Designing a minibinder against a DinB-like protein

The surface this binder covered in the models was a patch of helices and neighbouring loops on a DinB-like domain-containing protein from Planctomycetota. It mixed aromatic and aliphatic side chains with histidines, a glycine-rich stretch and several positively charged residues. Every structure and binding outcome described here came from computation, and none was measured.

The target sequence: MRTPTSAIQVYQSQLVFARTKTLATLDELLKTDPTGRILGWRPGQGRAHFAWQILHVGITEELFATERLMARPAAFADLVPRFKGGSTPDEEIPEAELIRNVLSETRQHLFSALSTFNDDDLGVIPEPLRDRGWNLERVLQVLAWHEAHHQGQAHAALNLYKATHG

The 65-residue starting binder: QTFADVFFDILFDDDEELNDLDDPDFKGLTPEEREKKRKQRRAERAQARYGGDPAALAFYLYYYG

Here is the predicted structure of the unmutated complex.
Amino acid sequence: MRTPTSAIQVYQSQLVFARTKTLATLDELLKTDPTGRILGWRPGQGRAHFAWQILHVGITEELFATERLMARPAAFADLVPRFKGGSTPDEEIPEAELIRNVLSETRQHLFSALSTFNDDDLGVIPEPLRDRGWNLERVLQVLAWHEAHHQGQAHAALNLYKATHG
Amino acid sequence: QTFADVFFDILFDDDEELNDLDDPDFKGLTPEEREKKRKQRRAERAQARYGGDPAALAFYLYYYG
């Protein structure tokens, strides 16, 4: 007997789709500038560069997959303070290979964490999120939005880069 | 420093709701109090960036309500 598609599986499918767009943007950055220096380019003074935008997606997933859902320490302790929400982008620009590896690993951690839940848990507020009052369903909604939000900003910045670099 | 800068702030807006998850200044606040504090910080940031250009400041504050 086949199990019905769960709401968690629907969110996972959306996250997989959004990741294809993020990775396509990274591919296009490297096609635009094969040296990879574009990863450190900023669309304006004080704005995040491409590497921050893309790696931030992974680091945010890691924080939700570990600290916020499971009360466990995050991987990538050296990257978390540099790329988490609210951090100041620095000039130590990671290479595209590192970015791809982090995105892959944080996604694995997120899906591993989600595998411990089912739809009966959608209304449960994880202990680390008690102050905010976010349940699992809200976390999934946020994650589904977050990657697309940052991919959109990176896409717009790439269009600006191309318009200003002949 | 003008409307183009305001446009960039709007286009590349921060993850304000996510950024305050770990911010101690937001600890213990109700949803209404959090939104009020976010609006206050937005106004302060706008004043710092656009205070020398009244038209740009007014546009930024109008957009964000």

In the starting model, the binder's first helix laid F8 and F12 against the target, while its D9 paired with target R47. A loop led into the second helix, where binder L18 and, just beyond it, L21 met target F64 and W134. Binder D20 and D22 formed salt bridges with target R132 and R68, respectively. A script made each candidate by changing the best design so far, called the incumbent.

Candidate 1. The changes L18M and L21E were predicted to be damaging, so the starting design remained the incumbent. Both binder leucines had rested against target F64 and W134, with L18 also reaching target V142 and H146, and the altered binder could not be placed reliably. Putting a carboxylate against aromatic rings was a plausible cost, although the methionine may have contributed too.

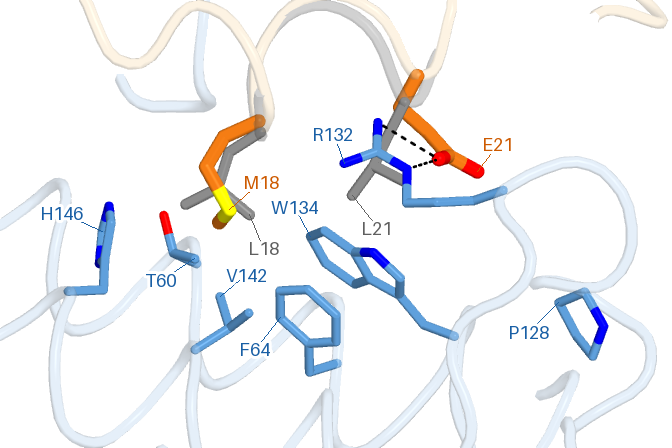
L18M and L21E near target F64, W134, V142 and H146, with old side chains in gray, new ones in orange and target residues in blue. Here and below, any dashes link polar atoms that lie close in one sampled model; a bond that most other predictions lack is treated as absent in the text.

Candidate 2. Together, F8L, D13E and D14E were predicted to be advantageous, and all were carried forward. Binder F8 had leaned on target L160, whereas the smaller leucine only grazed it and target P43, G44 and R47. In the binder's loop, E13 kept a backbone hydrogen bond to target Q153, and position 14 still had no steady partner. Nearby, binder D15 traded hydrogen bonds to target H56, H146 and H150 for contact with W145. The loop seemed to have resettled, but no single change could be credited.

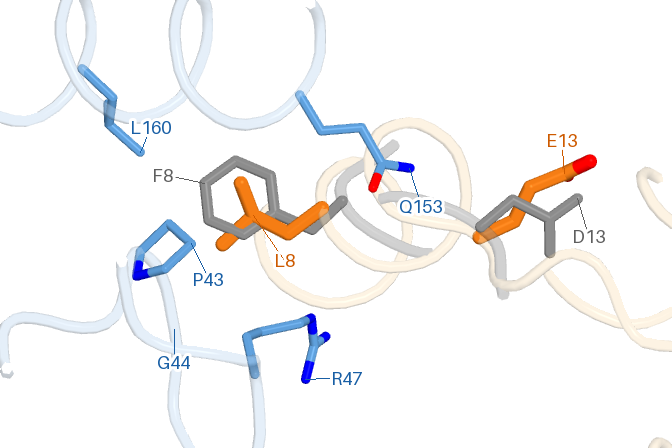
F8L and D13E with target P43, G44, R47, Q153 and L160.

Candidate 3. Y63F, in the binder's fourth helix, was predicted to be tolerated, with essentially no difference either way. Neither ring made a lasting contact with the target, which probably explained why removing the hydroxyl mattered so little. The incumbent kept its tyrosine.

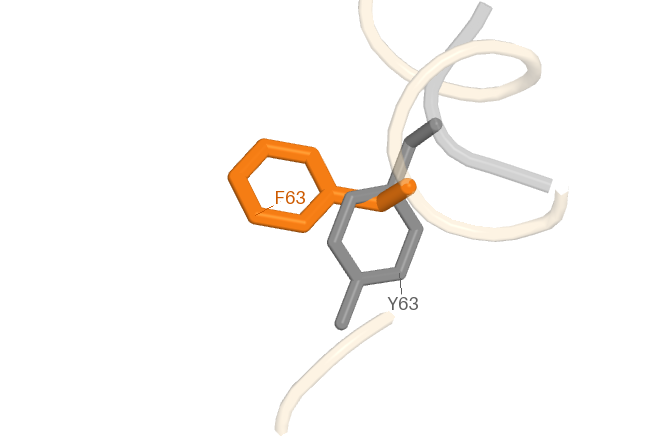
Y63F, with no target residue close enough to be drawn.

Candidate 4. Combining L8G, F12I and L21V was predicted to be severely damaging, and the changes were dropped. Binder L8 had touched the target only lightly, but F12 had covered target P43, Q153 and A157, and binder L21 had sat among target F64, R68, R132 and W134. No convincing bound arrangement remained. The smaller, branched side chains may have left gaps, while glycine may have loosened the first helix.

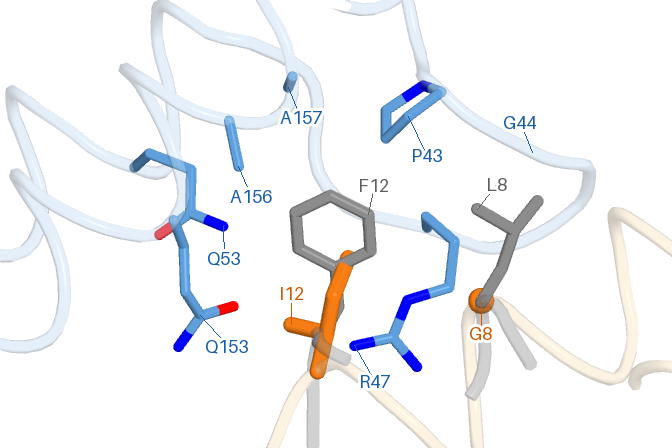
F12I and L8G beside target P43, R47, Q153, A156 and A157.

Candidate 5. L8M, D15S and D22L made a set predicted to be strongly damaging, leaving the incumbent in place. In the binder's loops, D15 had lain against target W145 and D22 had formed a salt bridge with target R68. Leucine cannot supply that charge pairing, which offered one explanation. With no dependable model of the new complex, however, the serine and methionine could not be cleared.

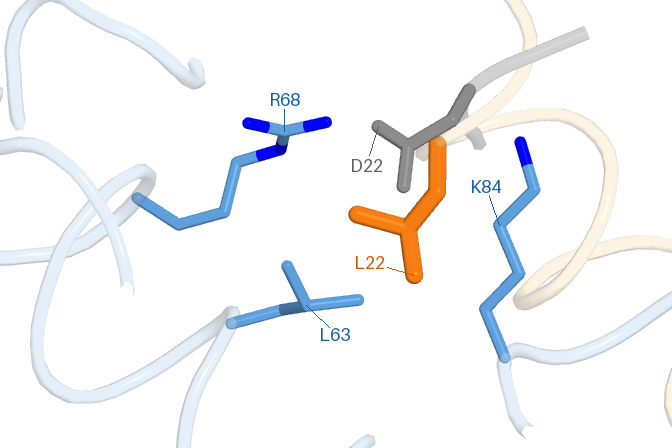
D22L with target L63, R68 and K84.

Candidate 6. Changing the binder's second helix with E17R, N19H and D20L was predicted to be highly damaging, and the incumbent stood. Binder E17 had made a backbone hydrogen bond to target R132 and touched W134, binder N19 had rested on target G85 and G86, and binder D20 had paired with target R132. The candidate found no reliable placement. Removing negative charge and adding an arginine beside the target's own arginine probably turned attraction into repulsion.

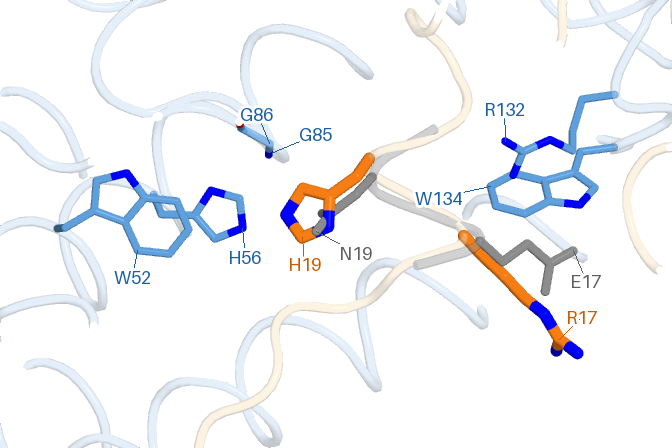
N19H and E17R near target W52, G85, G86, R132 and W134.

Candidate 7. On its own, D15Y was predicted to be damaging and was not kept. The binder's aspartate had lain against target W145, and with tyrosine the binding geometry became uncertain. An aromatic ring might seem a natural partner for tryptophan, but this loop position may have lacked room for it or depended on aspartate for its shape or charge.

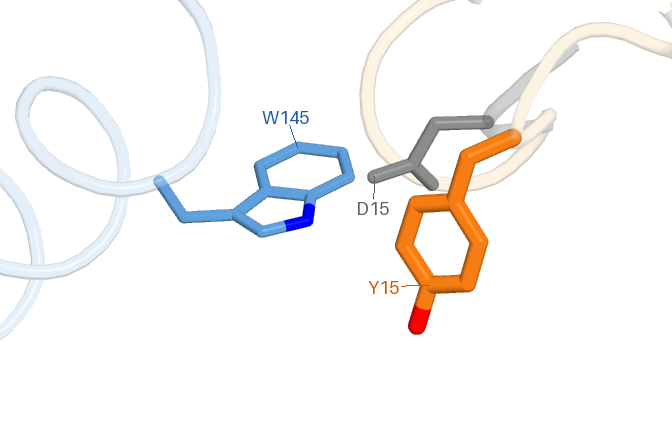
D15Y beside target W145.

Candidate 8. The single change L8E was predicted to be damaging, so leucine stayed. From the binder's first helix, it had brushed target P43, G44, R47 and L160. Glutamate might have paired with that arginine, yet no trustworthy complex emerged. The likely lesson was that even a light contact near proline and leucine suited a nonpolar side chain better than an acidic one.

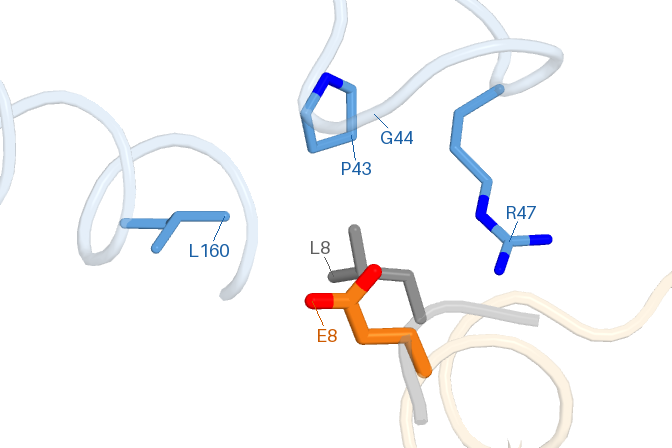
L8E with target P43, G44, R47 and L160.

Candidate 9. F12V, D15M and D22W were together predicted to be very damaging, and none was retained. The binder lost the ring that had covered target P43, Q153 and A157, the aspartate beside target W145, and the charge that had paired with target R68. Its position on the target could no longer be settled, and any of those losses could have been responsible.

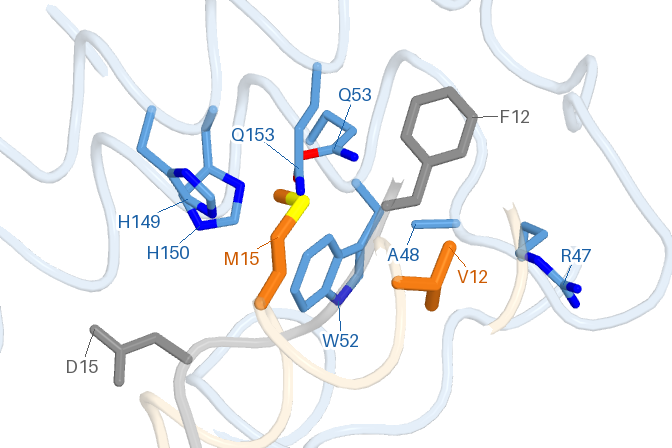
F12V and D15M, with the candidate laid onto the earlier design's pose, near target R47, W52, H149, H150 and Q153.

Candidate 10. In the binder's third helix, R34V and R49E were predicted to be damaging, and both arginines stayed. Binder R34 had sat close to target R132, and binder R49 close to target R47, so the changes might have been expected to relieve repulsion. But R34 had also packed against its neighbour, and neither replacement held any steady target contact. Binder R38 now approached target R132, suggesting that packing had been lost while some repulsion simply moved.

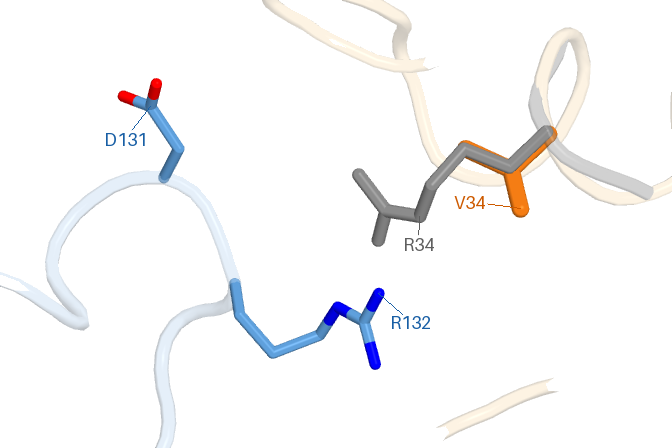
R34V beside target D131 and R132.

Candidate 11. L21M with F26M was predicted to be advantageous, giving a new incumbent. In the loop after the binder's second helix, M21 kept leucine's contacts with target R68, R132 and W134, though not F64. Binder M26 grazed target D131 and R132, where phenylalanine had made no steady contact. Binder D20 also gained a backbone hydrogen bond to target R132, and binder R34 gained a salt bridge to target D131 and a hydrogen bond to its backbone. The flexible methionines, singly or together, may have let this region settle closer.

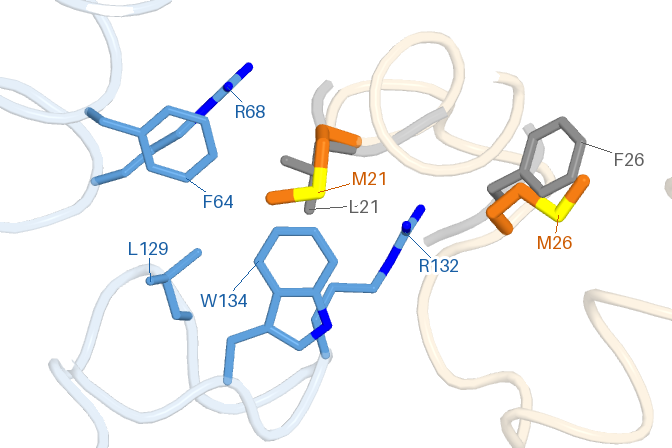
L21M and F26M with target F64, R68, L129, R132 and W134.

Candidate 12. The combination of E14R, M21R and R49F was predicted to be severely damaging and was discarded. Binder E14 had lacked a steady partner and R49 had been near target R47, while binder M21 had been nestled against target R68, R132 and W134. An arginine between those target arginines was the most obvious suspect, but no credible bound model was available to confirm it.

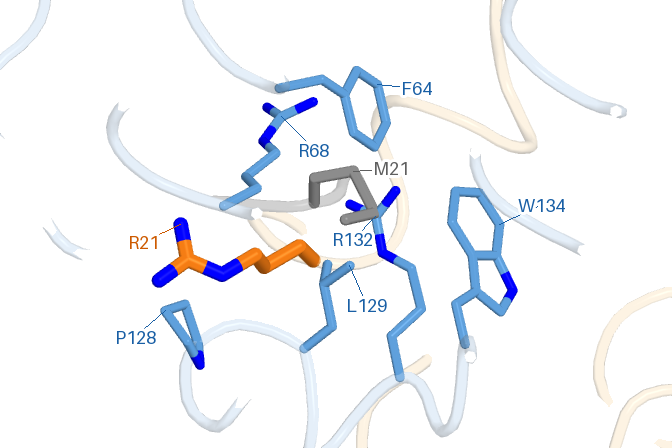
M21R among target F64, R68, L129, R132 and W134.

Candidate 13. N19A, in the binder's second helix, was predicted to be advantageous and was adopted. Asparagine had packed against target G85 and G86 and hydrogen bonded to the G86 backbone, whereas alanine only skimmed them. Binder E14 now took over the G85 contact and the bond to G86, and binder M21 reached target F64. Trimming one side chain apparently made room for another to do its job.

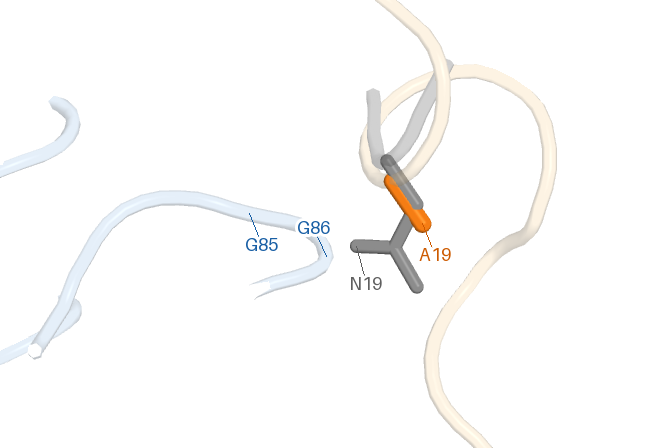
N19A beside target G85 and G86.

Candidate 14. Taken together, A4L, E14D and M21F were predicted to be damaging, so the incumbent held. Binder position 4 had no steady contact either way. Binder F21 kept methionine's partners, adding target L129 and a backbone hydrogen bond to target R132. The shorter binder D14 bonded to target H150 but gave up W52, G85 and G86, and binder L18 lost contact with target W145. Those losses may have outweighed the ring's wider reach, although the changes were not tested separately.

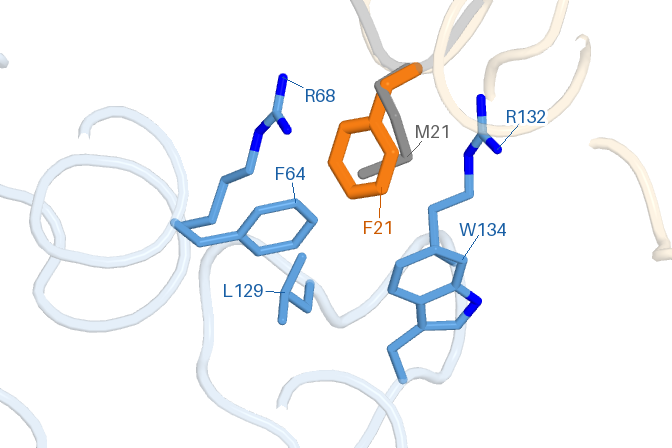
M21F with target F64, R68, L129, R132 and W134.

Candidate 15. G52D, L57A and Y63F were predicted to be advantageous as a group, and all entered the incumbent. These binder positions, in the fourth helix and the loop before it, had no steady target contact before or after. Elsewhere, binder D5 gained a backbone hydrogen bond to target R47, binder L8 packed against that arginine, and binder R49 no longer sat close to it. Added negative charge may have suited this surface, but the contacts gave no direct explanation.

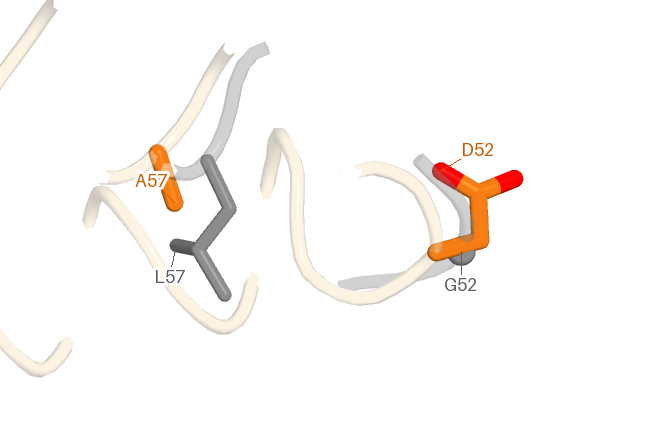
G52D and L57A, with no target residue near enough to be shown.

Candidate 16. Pairing A4L with I10Y in the binder's first helix was predicted to be advantageous, and both were kept. Neither position engaged the target steadily, with either its old or its new side chain. Binder L8 shifted from target R47 to L160, and binder L18 lost contact with target W134. A small adjustment of the helix was possible, but the contacts left the gain unexplained.

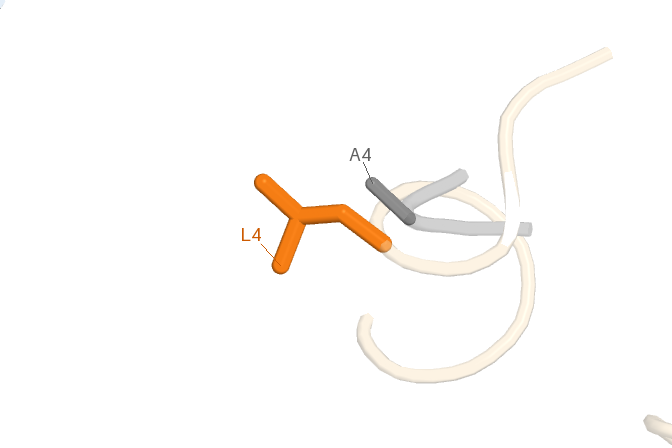
A4L, with no target residue within drawing distance.

Candidate 17. F12W and M26S were predicted to be strongly damaging, and the incumbent was unchanged. Binder F12 had fitted among target P43, R47, Q153, A156, A157 and L160, while binder M26 had only brushed target D131 and R132. The candidate could not be positioned with confidence. Tryptophan may have been too bulky for the phenylalanine site, though an effect of serine on the loop could not be excluded.

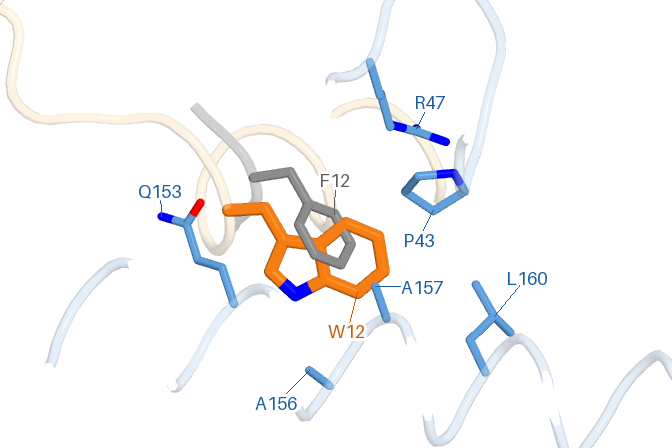
F12W among target P43, R47, Q153, A156, A157 and L160.

The best design overall was candidate 16, which had a confidently modelled interface and was predicted to be far better than the start. It carried A4L, F8L, I10Y, D13E, D14E, N19A, L21M, F26M, G52D, L57A and Y63F.

Its sequence: QTFLDVFLDYLFEEDEELADMDDPDMKGLTPEEREKKRKQRRAERAQARYGDDPAAAAFYLYFYG

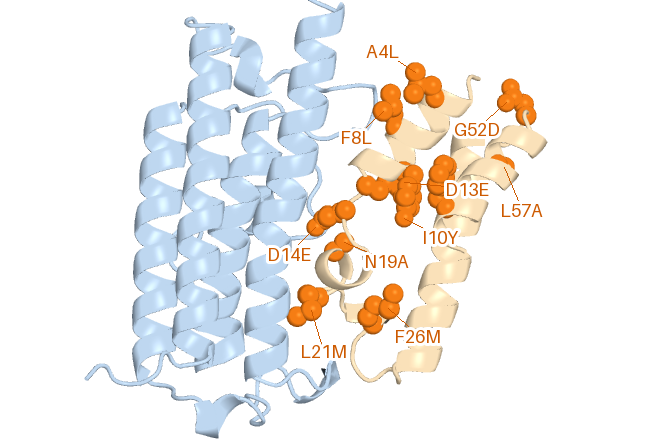
The whole final complex, with the target in pale blue, the binder in pale orange and side chains that differ from the start as orange spheres.

The predictions favored a binder with nonpolar anchors flanked by acidic residues. In the binder's first helix, F12 covered the site around target P43, Q153 and A157, supported by binder L8 against target L160. Further along, binder L18 met target F64, V142 and W145, and binder M21 lay among target F64, R68, R132 and W134. Every candidate that replaced F12 fared much worse, though always with other changes present. Position 21 appeared to suit leucine or methionine, since sets containing valine, phenylalanine or a charged residue there all lost ground.

Around those anchors, the models favored binder D9, D20 and D22 opposite target R47, R132 and R68, respectively, with D22 also reaching target K84. They also favored binder D15 beside target W145, a small alanine at binder position 19 with E14 reaching the target's glycine loop, and binder R34 paired with target D131. The clearest things to avoid, each tested alone, were glutamate at binder position 8 and tyrosine at 15. The combined changes further argued against stripping the acids that faced target arginines, or removing a binder arginine merely because a like charge lay nearby.